# Fitting a two-helix minibinder to a TetR family regulator

The starting design, a 65-residue minibinder, lays two helices against a mostly helical surface of its target, the TetR family transcriptional regulator C-terminal domain-containing protein from Streptomyces sparsogenes.

Target: MEFGVFRTDLHAALLHLEQQSHERWAARLDGLNDPESARACLEAFVAEALPTDEASHTFRLVWTSYAVLAMTDPELAEQPFIEGPNRLERRLTDLLARAQASGESAAYLDVSVEAARLLSLSHGLGTSVLVGQRSAARALAVMRYHLTRLFNDPATAPHDGREKLSDHQRTAGA

Starting design: SKEEELKKAFSEFVEDIADFRELKKEGKKEGGDDPAFKALLNTKSAELAQAMLAFFKAYSRYQRQ

The two are predicted to dock like this:
Amino acid sequence: MEFGVFRTDLHAALLHLEQQSHERWAARLDGLNDPESARACLEAFVAEALPTDEASHTFRLVWTSYAVLAMTDPELAEQPFIEGPNRLERRLTDLLARAQASGESAAYLDVSVEAARLLSLSHGLGTSVLVGQRSAARALAVMRYHLTRLFNDPATAPHDGREKLSDHQRTAGA
Amino acid sequence: SKEEELKKAFSEFVEDIADFRELKKEGKKEGGDDPAFKALLNTKSAELAQAMLAFFKAYSRYQRQ
Repeated sequence: MEFGVFRTDLHAALLHLEQQSHERWAARLDGLNDPESARACLEAFVAEALPTDEASHTFRLVWTSYAVLAMTDPELAEQPFIEGPNRLERRLTDLLARAQASGESAAYLDVSVEAARLLSLSHGLGTSVLVGQRSAARALAVMRYHLTRLFNDPATAPHDGREKLSDHQRTAGA
Repeated sequence: SKEEELKKAFSEFVEDIADFRELKKEGKKEGGDDPAFKALLNTKSAELAQAMLAFFKAYSRYQRQ
């Protein structure tokens, strides 16, 4: 039996399962009352990206297992398996850019850096759940804390520092 | 043998890839938004994922010998 092609089959299977994960995210978006809200879209992303139910847990385990194998298998590493995460990062960048343009999130944020940070957090938190460091509920809480800080939420954002001093002055003079 | 286990796991994995691809083709022809089709697609997706994990396990055992 020839095993020389199993790496292309592994990559093809990963792409199929990635597309199913995207379809689950799309289904969550279709269920939103406010599909124009970038925050709501990112909450839907987090619910899919973290191992919160059977399907998302299984996909996260598959992806992580693939990535670990690729770290020590040069032929698998040559498969373009990072294009999926790269497309996702671009999509998250676009969502955050929309949020910034509409005033949902702060103008000072670097949206490409924040998208990379959000995706990196999802991978790290997902791994921590898979290995039993924390529950899915705890991972969700960490990510929601992060999302709250990204958006202009008066209850959680630094209030006096949100705008430059030209908009309001806290003291009569120094 | 570990090699025989790996060959079996690979064969089952490849079969599940083929089954999933065929189901996706059917969805394009018969309306992929049907709830019964989506349920079947979810089932086949789960089977493919499990076959892939079984292959990783068999491959890890084969490499350690």

Binder helix 1 runs along the target from M1 to Q20. Helix 2 shares that stretch and also covers target L61, V62, S65, Y66 and L69. All structures and outcomes here come from computer modelling, and none is measured. Each variant is built on and compared with the current lead, initially the starting design.

## 1. I17F

Problem: Binder I17 rests against target D9 and A13. What does phenylalanine do here?

Solution: Computed binding goes up, making this the current lead. F17 covers target A12, A13 and H16, although binder R21 loses its hydrogen bond to H16. The small alanines probably leave room for a broad ring.

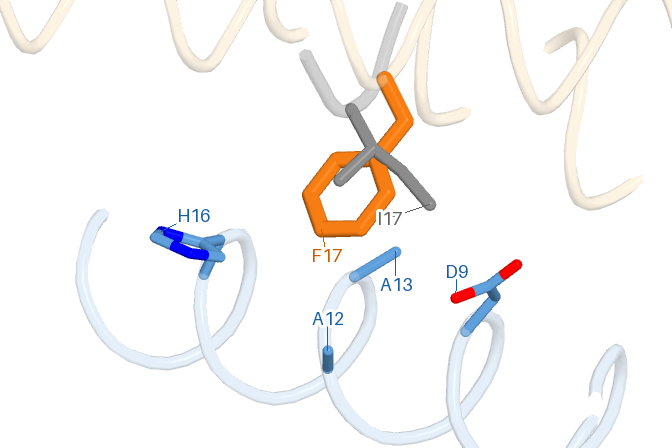
I17F beside target D9, A12, A13 and H16, with the old side chain gray, the new one orange and target residues blue. Each close-up shows one of several predicted models, with close polar atoms joined by dashes; only those that persist from model to model count as bonds in the text.

## 2. L6E

Problem: Binder L6 only grazes target F3. Can glutamate take its place?

Solution: The variant falls far behind in the prediction and is dropped. E6 finds no steady partner, and a charge is probably a poor neighbor for that nonpolar ring.

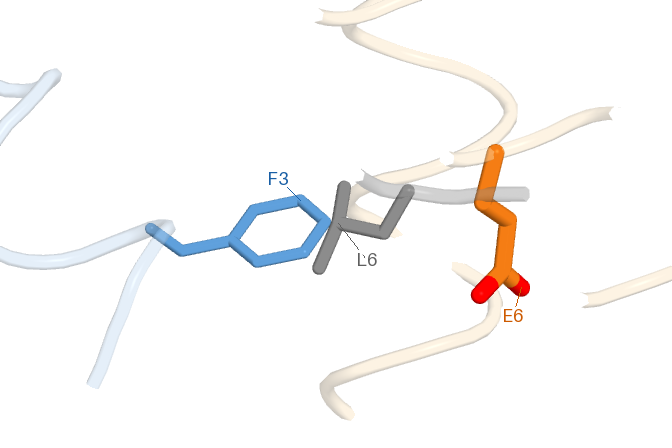
L6E with target F3.

## 3. L6F

Problem: What if the same leucine, at the edge of target F3, becomes phenylalanine?

Solution: Computed binding goes down, so L6 stays. The new ring meets target F3 and F6, and these contacts do not explain the loss.

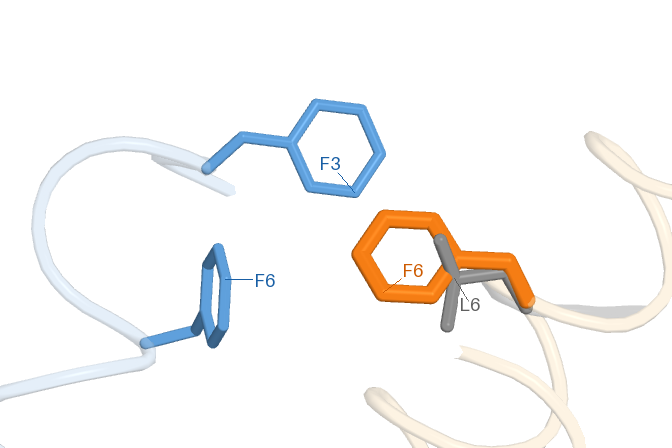
L6F with target F3 and F6.

## 4. L6F+L53V+F55A

Problem: Binder L6 brushes target F3, L53 touches target L61 and V62, and F55 touches target F6 and L10. How do these replacements fare together?

Solution: They come out behind in the prediction, and none is kept. The phenylalanine reaches target M1, F3 and F6, but V53 loses target V62 and A55 loses target L10. Shorter side chains may cover less nonpolar surface, though L6F is unfavorable even alone.

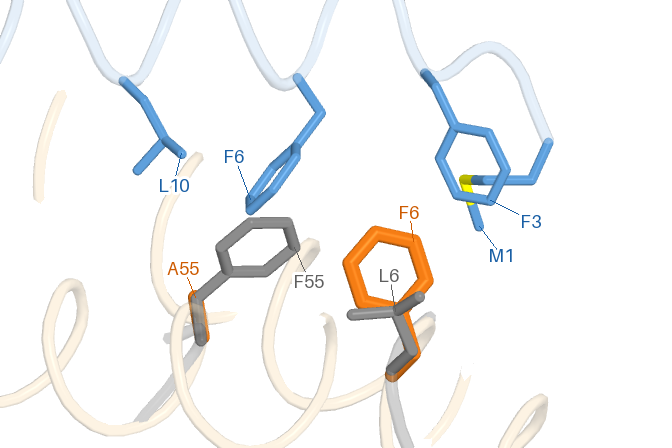
L6F and F55A amid target M1, F3, F6 and L10.

## 5. F20Y+A46I

Problem: Binder F20 lies against target H16 and Q20, while A46 has no steady contact. What follows from adding a hydroxyl to one and bulk to the other?

Solution: Computed binding goes up, and both replacements join the current lead. Y20 keeps the ring's contacts and hydrogen-bonds to target Q20, while I46 reaches target E54 and A55. Binder K24 and N42 gain hydrogen bonds to target H16 and R24, respectively. Either replacement could be responsible.

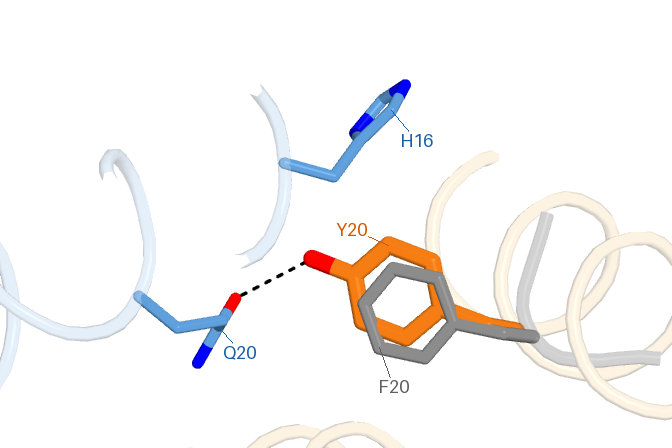
F20Y beside target H16 and Q20.

## 6. A49V+Y59L

Problem: Binder A49 touches target L17. Binder Y59 sits against target F6 and L69 and hydrogen-bonds to R7 and D73. How do branched nonpolar residues do here?

Solution: Computed binding goes down sharply, and the pair is discarded. The model cannot place the binder reliably, leaving the new contacts unknown. Valine may crowd its site, or leucine's lack of polar groups may matter.

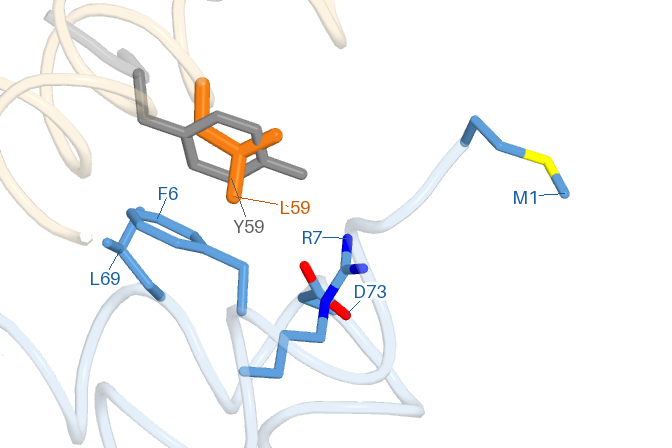
Y59L with target F6, R7, L69 and D73.

## 7. L6F+L41E+L53F

Problem: Binder L6 now touches target M1 and F3, L41 meets target Q20, and L53 meets target L61 and V62. What happens when all these leucines change?

Solution: This variant lands far behind in the prediction and is set aside. The phenylalanine at 6 keeps only target F3, and F53 trades target V62 for S65. Binder E41 sits near target E23, so repulsion plausibly adds to the cost of L6F.

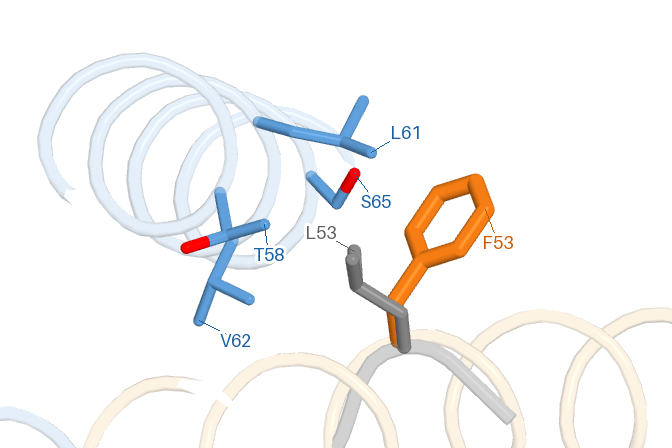
L53F among target T58, L61, V62 and S65.

## 8. L53V

Problem: Binder L53 leans on target L61 and V62. What does valine do on its own?

Solution: Computed binding goes down, and leucine is retained. V53 still touches both residues, but may fit them less snugly, and valine generally suits helices less well.

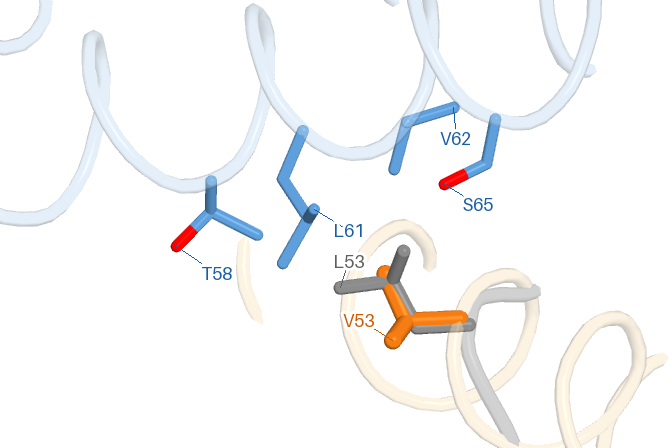
L53V among target T58, L61, V62 and S65.

## 9. Y20H+R21N

Problem: Binder Y20 contacts target H16 and hydrogen-bonds to Q20, while R21 skims H16. How do smaller polar residues compare?

Solution: They come out far behind in the prediction and are not kept. Binder N21 hydrogen-bonds to target H16, but binder K24 stops doing so, and the new histidine misses target Q20. The shorter ring may be part of the cost.

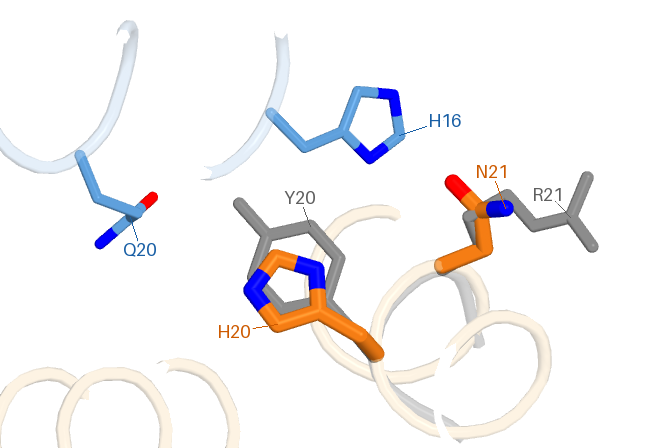
Y20H and R21N beside target H16 and Q20.

## 10. F13Y+K24S+Q63T

Problem: Binder F13 covers target D9, L10 and A13, K24 hydrogen-bonds to target H16, and Q63 grazes target L69. What if each carries a hydroxyl?

Solution: Computed binding goes down steeply, leaving the current lead unchanged. Y13 hydrogen-bonds to the backbone of target D9 and L10, while S24 and T63 lose contact. Burying a hydroxyl may be costly, but its effect is not isolated.

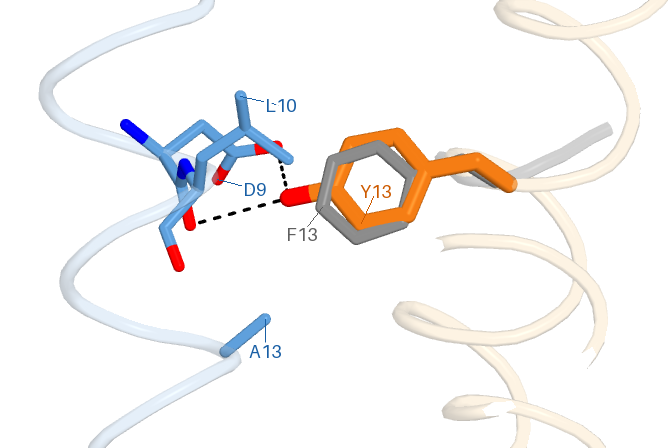
F13Y against target D9, L10 and A13.

## 11. V14A+Y59R

Problem: Binder V14 brushes target D9, and Y59 engages target F6, R7, L69 and D73. What do alanine and arginine bring?

Solution: Computed binding holds about level, and the current lead stands. A14 has no steady contact, while R59 touches target F3 and forms a salt bridge with D73. That pairing may offset the loss of tyrosine's contacts.

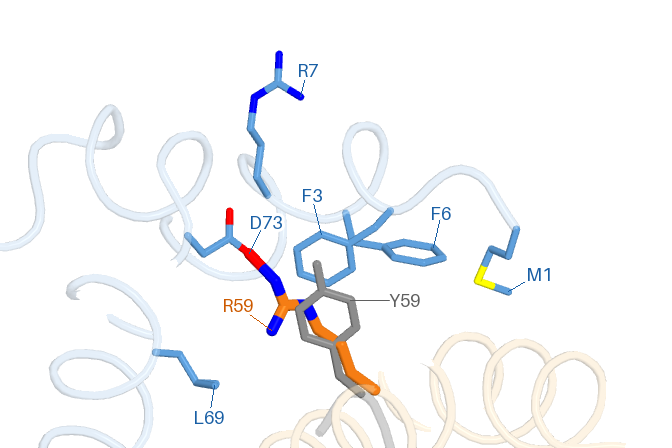
Y59R with target F3, F6, R7, L69 and D73.

## 12. F10Y+F56M+Q63R

Problem: Binder F10 touches target F6, F56 sits among target L10, S65, Y66 and L69, and Q63 skims target L69. Which way does this combination go?

Solution: It comes out ahead in the prediction and becomes the current lead. Y10 adds a hydrogen bond to target D9, and flexible M56 keeps the ring's partners. R63 hydrogen-bonds to target T72, including its backbone, and forms a salt bridge with D73. The new polar contacts may help, but the credit cannot be divided.

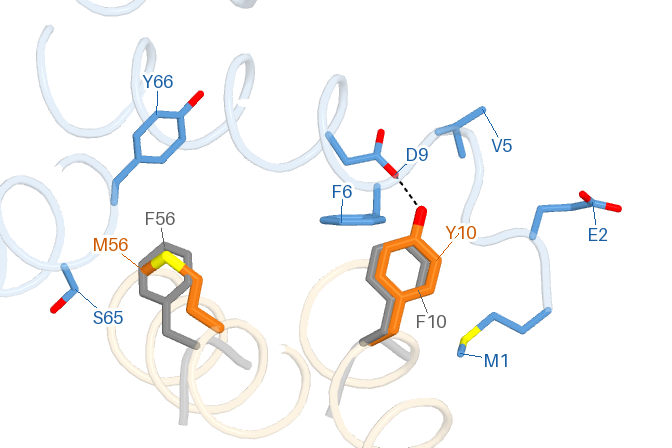
F56M and F10Y with target F6, D9, S65 and Y66.

## 13. R21L+L41A

Problem: Binder R21 lightly touches target H16, and L41 rests on target Q20. What does shortening both do?

Solution: The prediction hardly moves, and neither replacement is adopted. L21 settles against target H16, A41 just reaches target Q20, and binder K24 gains a salt bridge with target E23. Gains and losses may cancel.

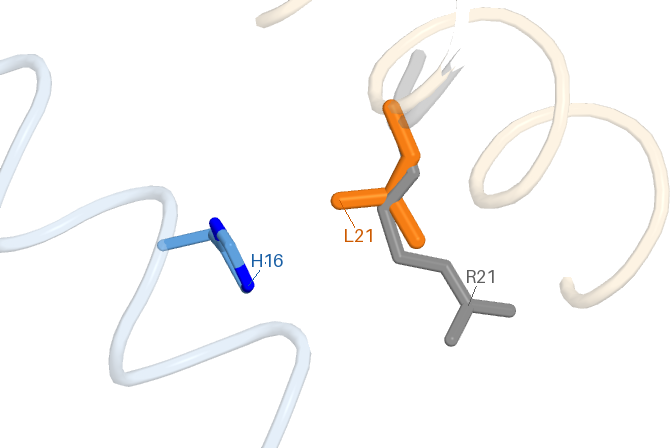
R21L beside target H16.

## 14. Y10I+F17D

Problem: Binder Y10 meets target F6 and D9, while F17 covers target A12, A13 and H16. What happens without these rings?

Solution: Computed binding goes down heavily, so both rings stay. I10 touches only target F3, and D17 merely grazes target A13 and H16. A short, charged residue probably covers this patch poorly, and the lost hydrogen bond to target D9 may contribute.

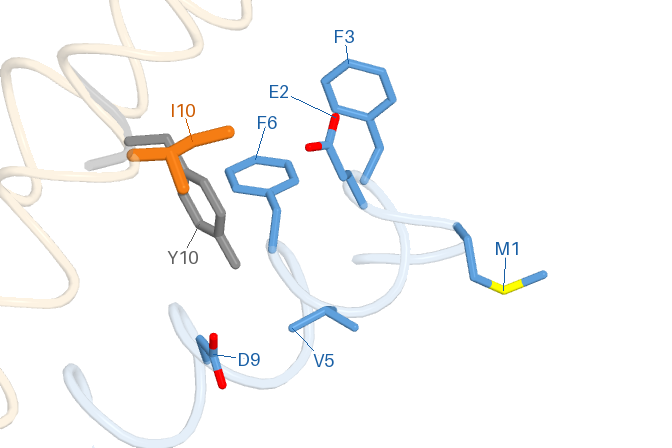
Y10I with target F3, F6 and D9.

## 15. S11A+L41A+M52L

Problem: Binder S11 has no steady contact, L41 meets target Q20, and M52 spans target L10, A13, L14, L17 and V62. How does this set fare?

Solution: It draws roughly even in the prediction and is not carried forward. A11 has no partner, A41 loosens its contact, and L52 loses target L14 and L17. Binder K24 again pairs with target E23, perhaps compensating.

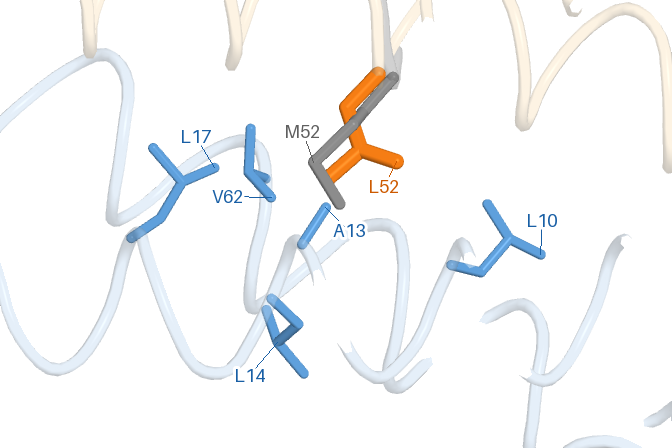
M52L among target L10, A13, L14, L17 and V62.

## 16. S11Y+R63L

Problem: Binder S11 lacks a partner, while R63 bonds with target T72 and D73. What do tyrosine and leucine change?

Solution: Computed binding is essentially unchanged, and the current lead remains. Neither new residue holds a target contact, suggesting that arginine's bonds contribute less than their appearance implies.

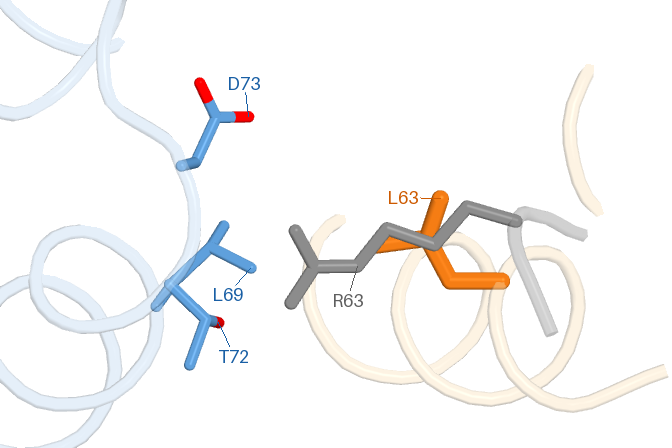
R63L with target L69, T72 and D73.

## 17. F13L+F17M+F55W

Problem: Binder F13 touches target D9, L10 and A13, F17 touches target A12, A13 and H16, and F55 touches target F6 and L10. How do other hydrophobic shapes compare?

Solution: They come out behind in the prediction and are dropped. L13 keeps only target L10, M17 adds target D9, and W55 retains the old partners. Reduced coverage at binder position 13 is one possible cause.

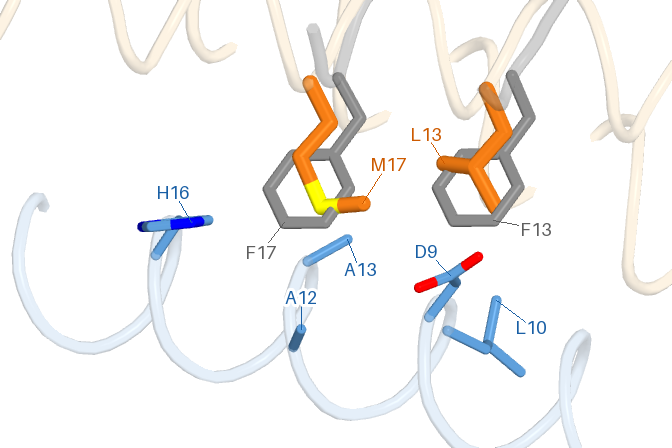
F17M and F13L along target D9, L10, A12, A13 and H16.

## What this target wants

The best design is variant 12, carrying F10Y+I17F+F20Y+A46I+F56M+Q63R. It is far ahead of the start in predicted binding, with a confidently modelled interface.

Final design: SKEEELKKAYSEFVEDFADYRELKKEGKKEGGDDPAFKALLNTKSIELAQAMLAFMKAYSRYRRQ

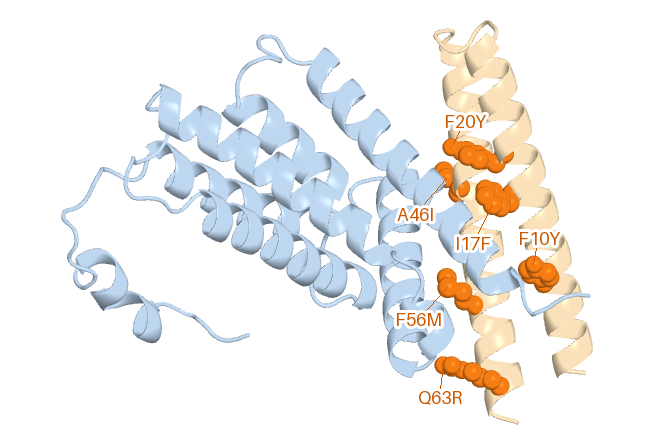
The final complex, with the target pale blue, the binder pale orange and side chains that differ from the start as orange spheres.

On binder helix 1, the predictions favor a row of aromatics: phenylalanines at 13 and 17 over the target's A13 region, flanked by tyrosines at 10 and 20 that hydrogen-bond to target D9 and Q20. Among these, only the gain from F17 is isolated.

On binder helix 2, they favor nonpolar side chains: I46, L48, M52, L53, F55 and M56, covering a surface that includes target L10, L17, L61, V62 and L69. Binder position 59 appears to accept tyrosine or arginine, both able to bond with target D73, while 11 and 63 look tolerant.

The predictions favor keeping leucine at binder 6 over glutamate or phenylalanine, and at 53 over valine. With less certainty, since these come from combined replacements, they argue against acidic residues at binder 17 and 41, tyrosine or leucine at 13, histidine at 20, and the pairing A49V+Y59L.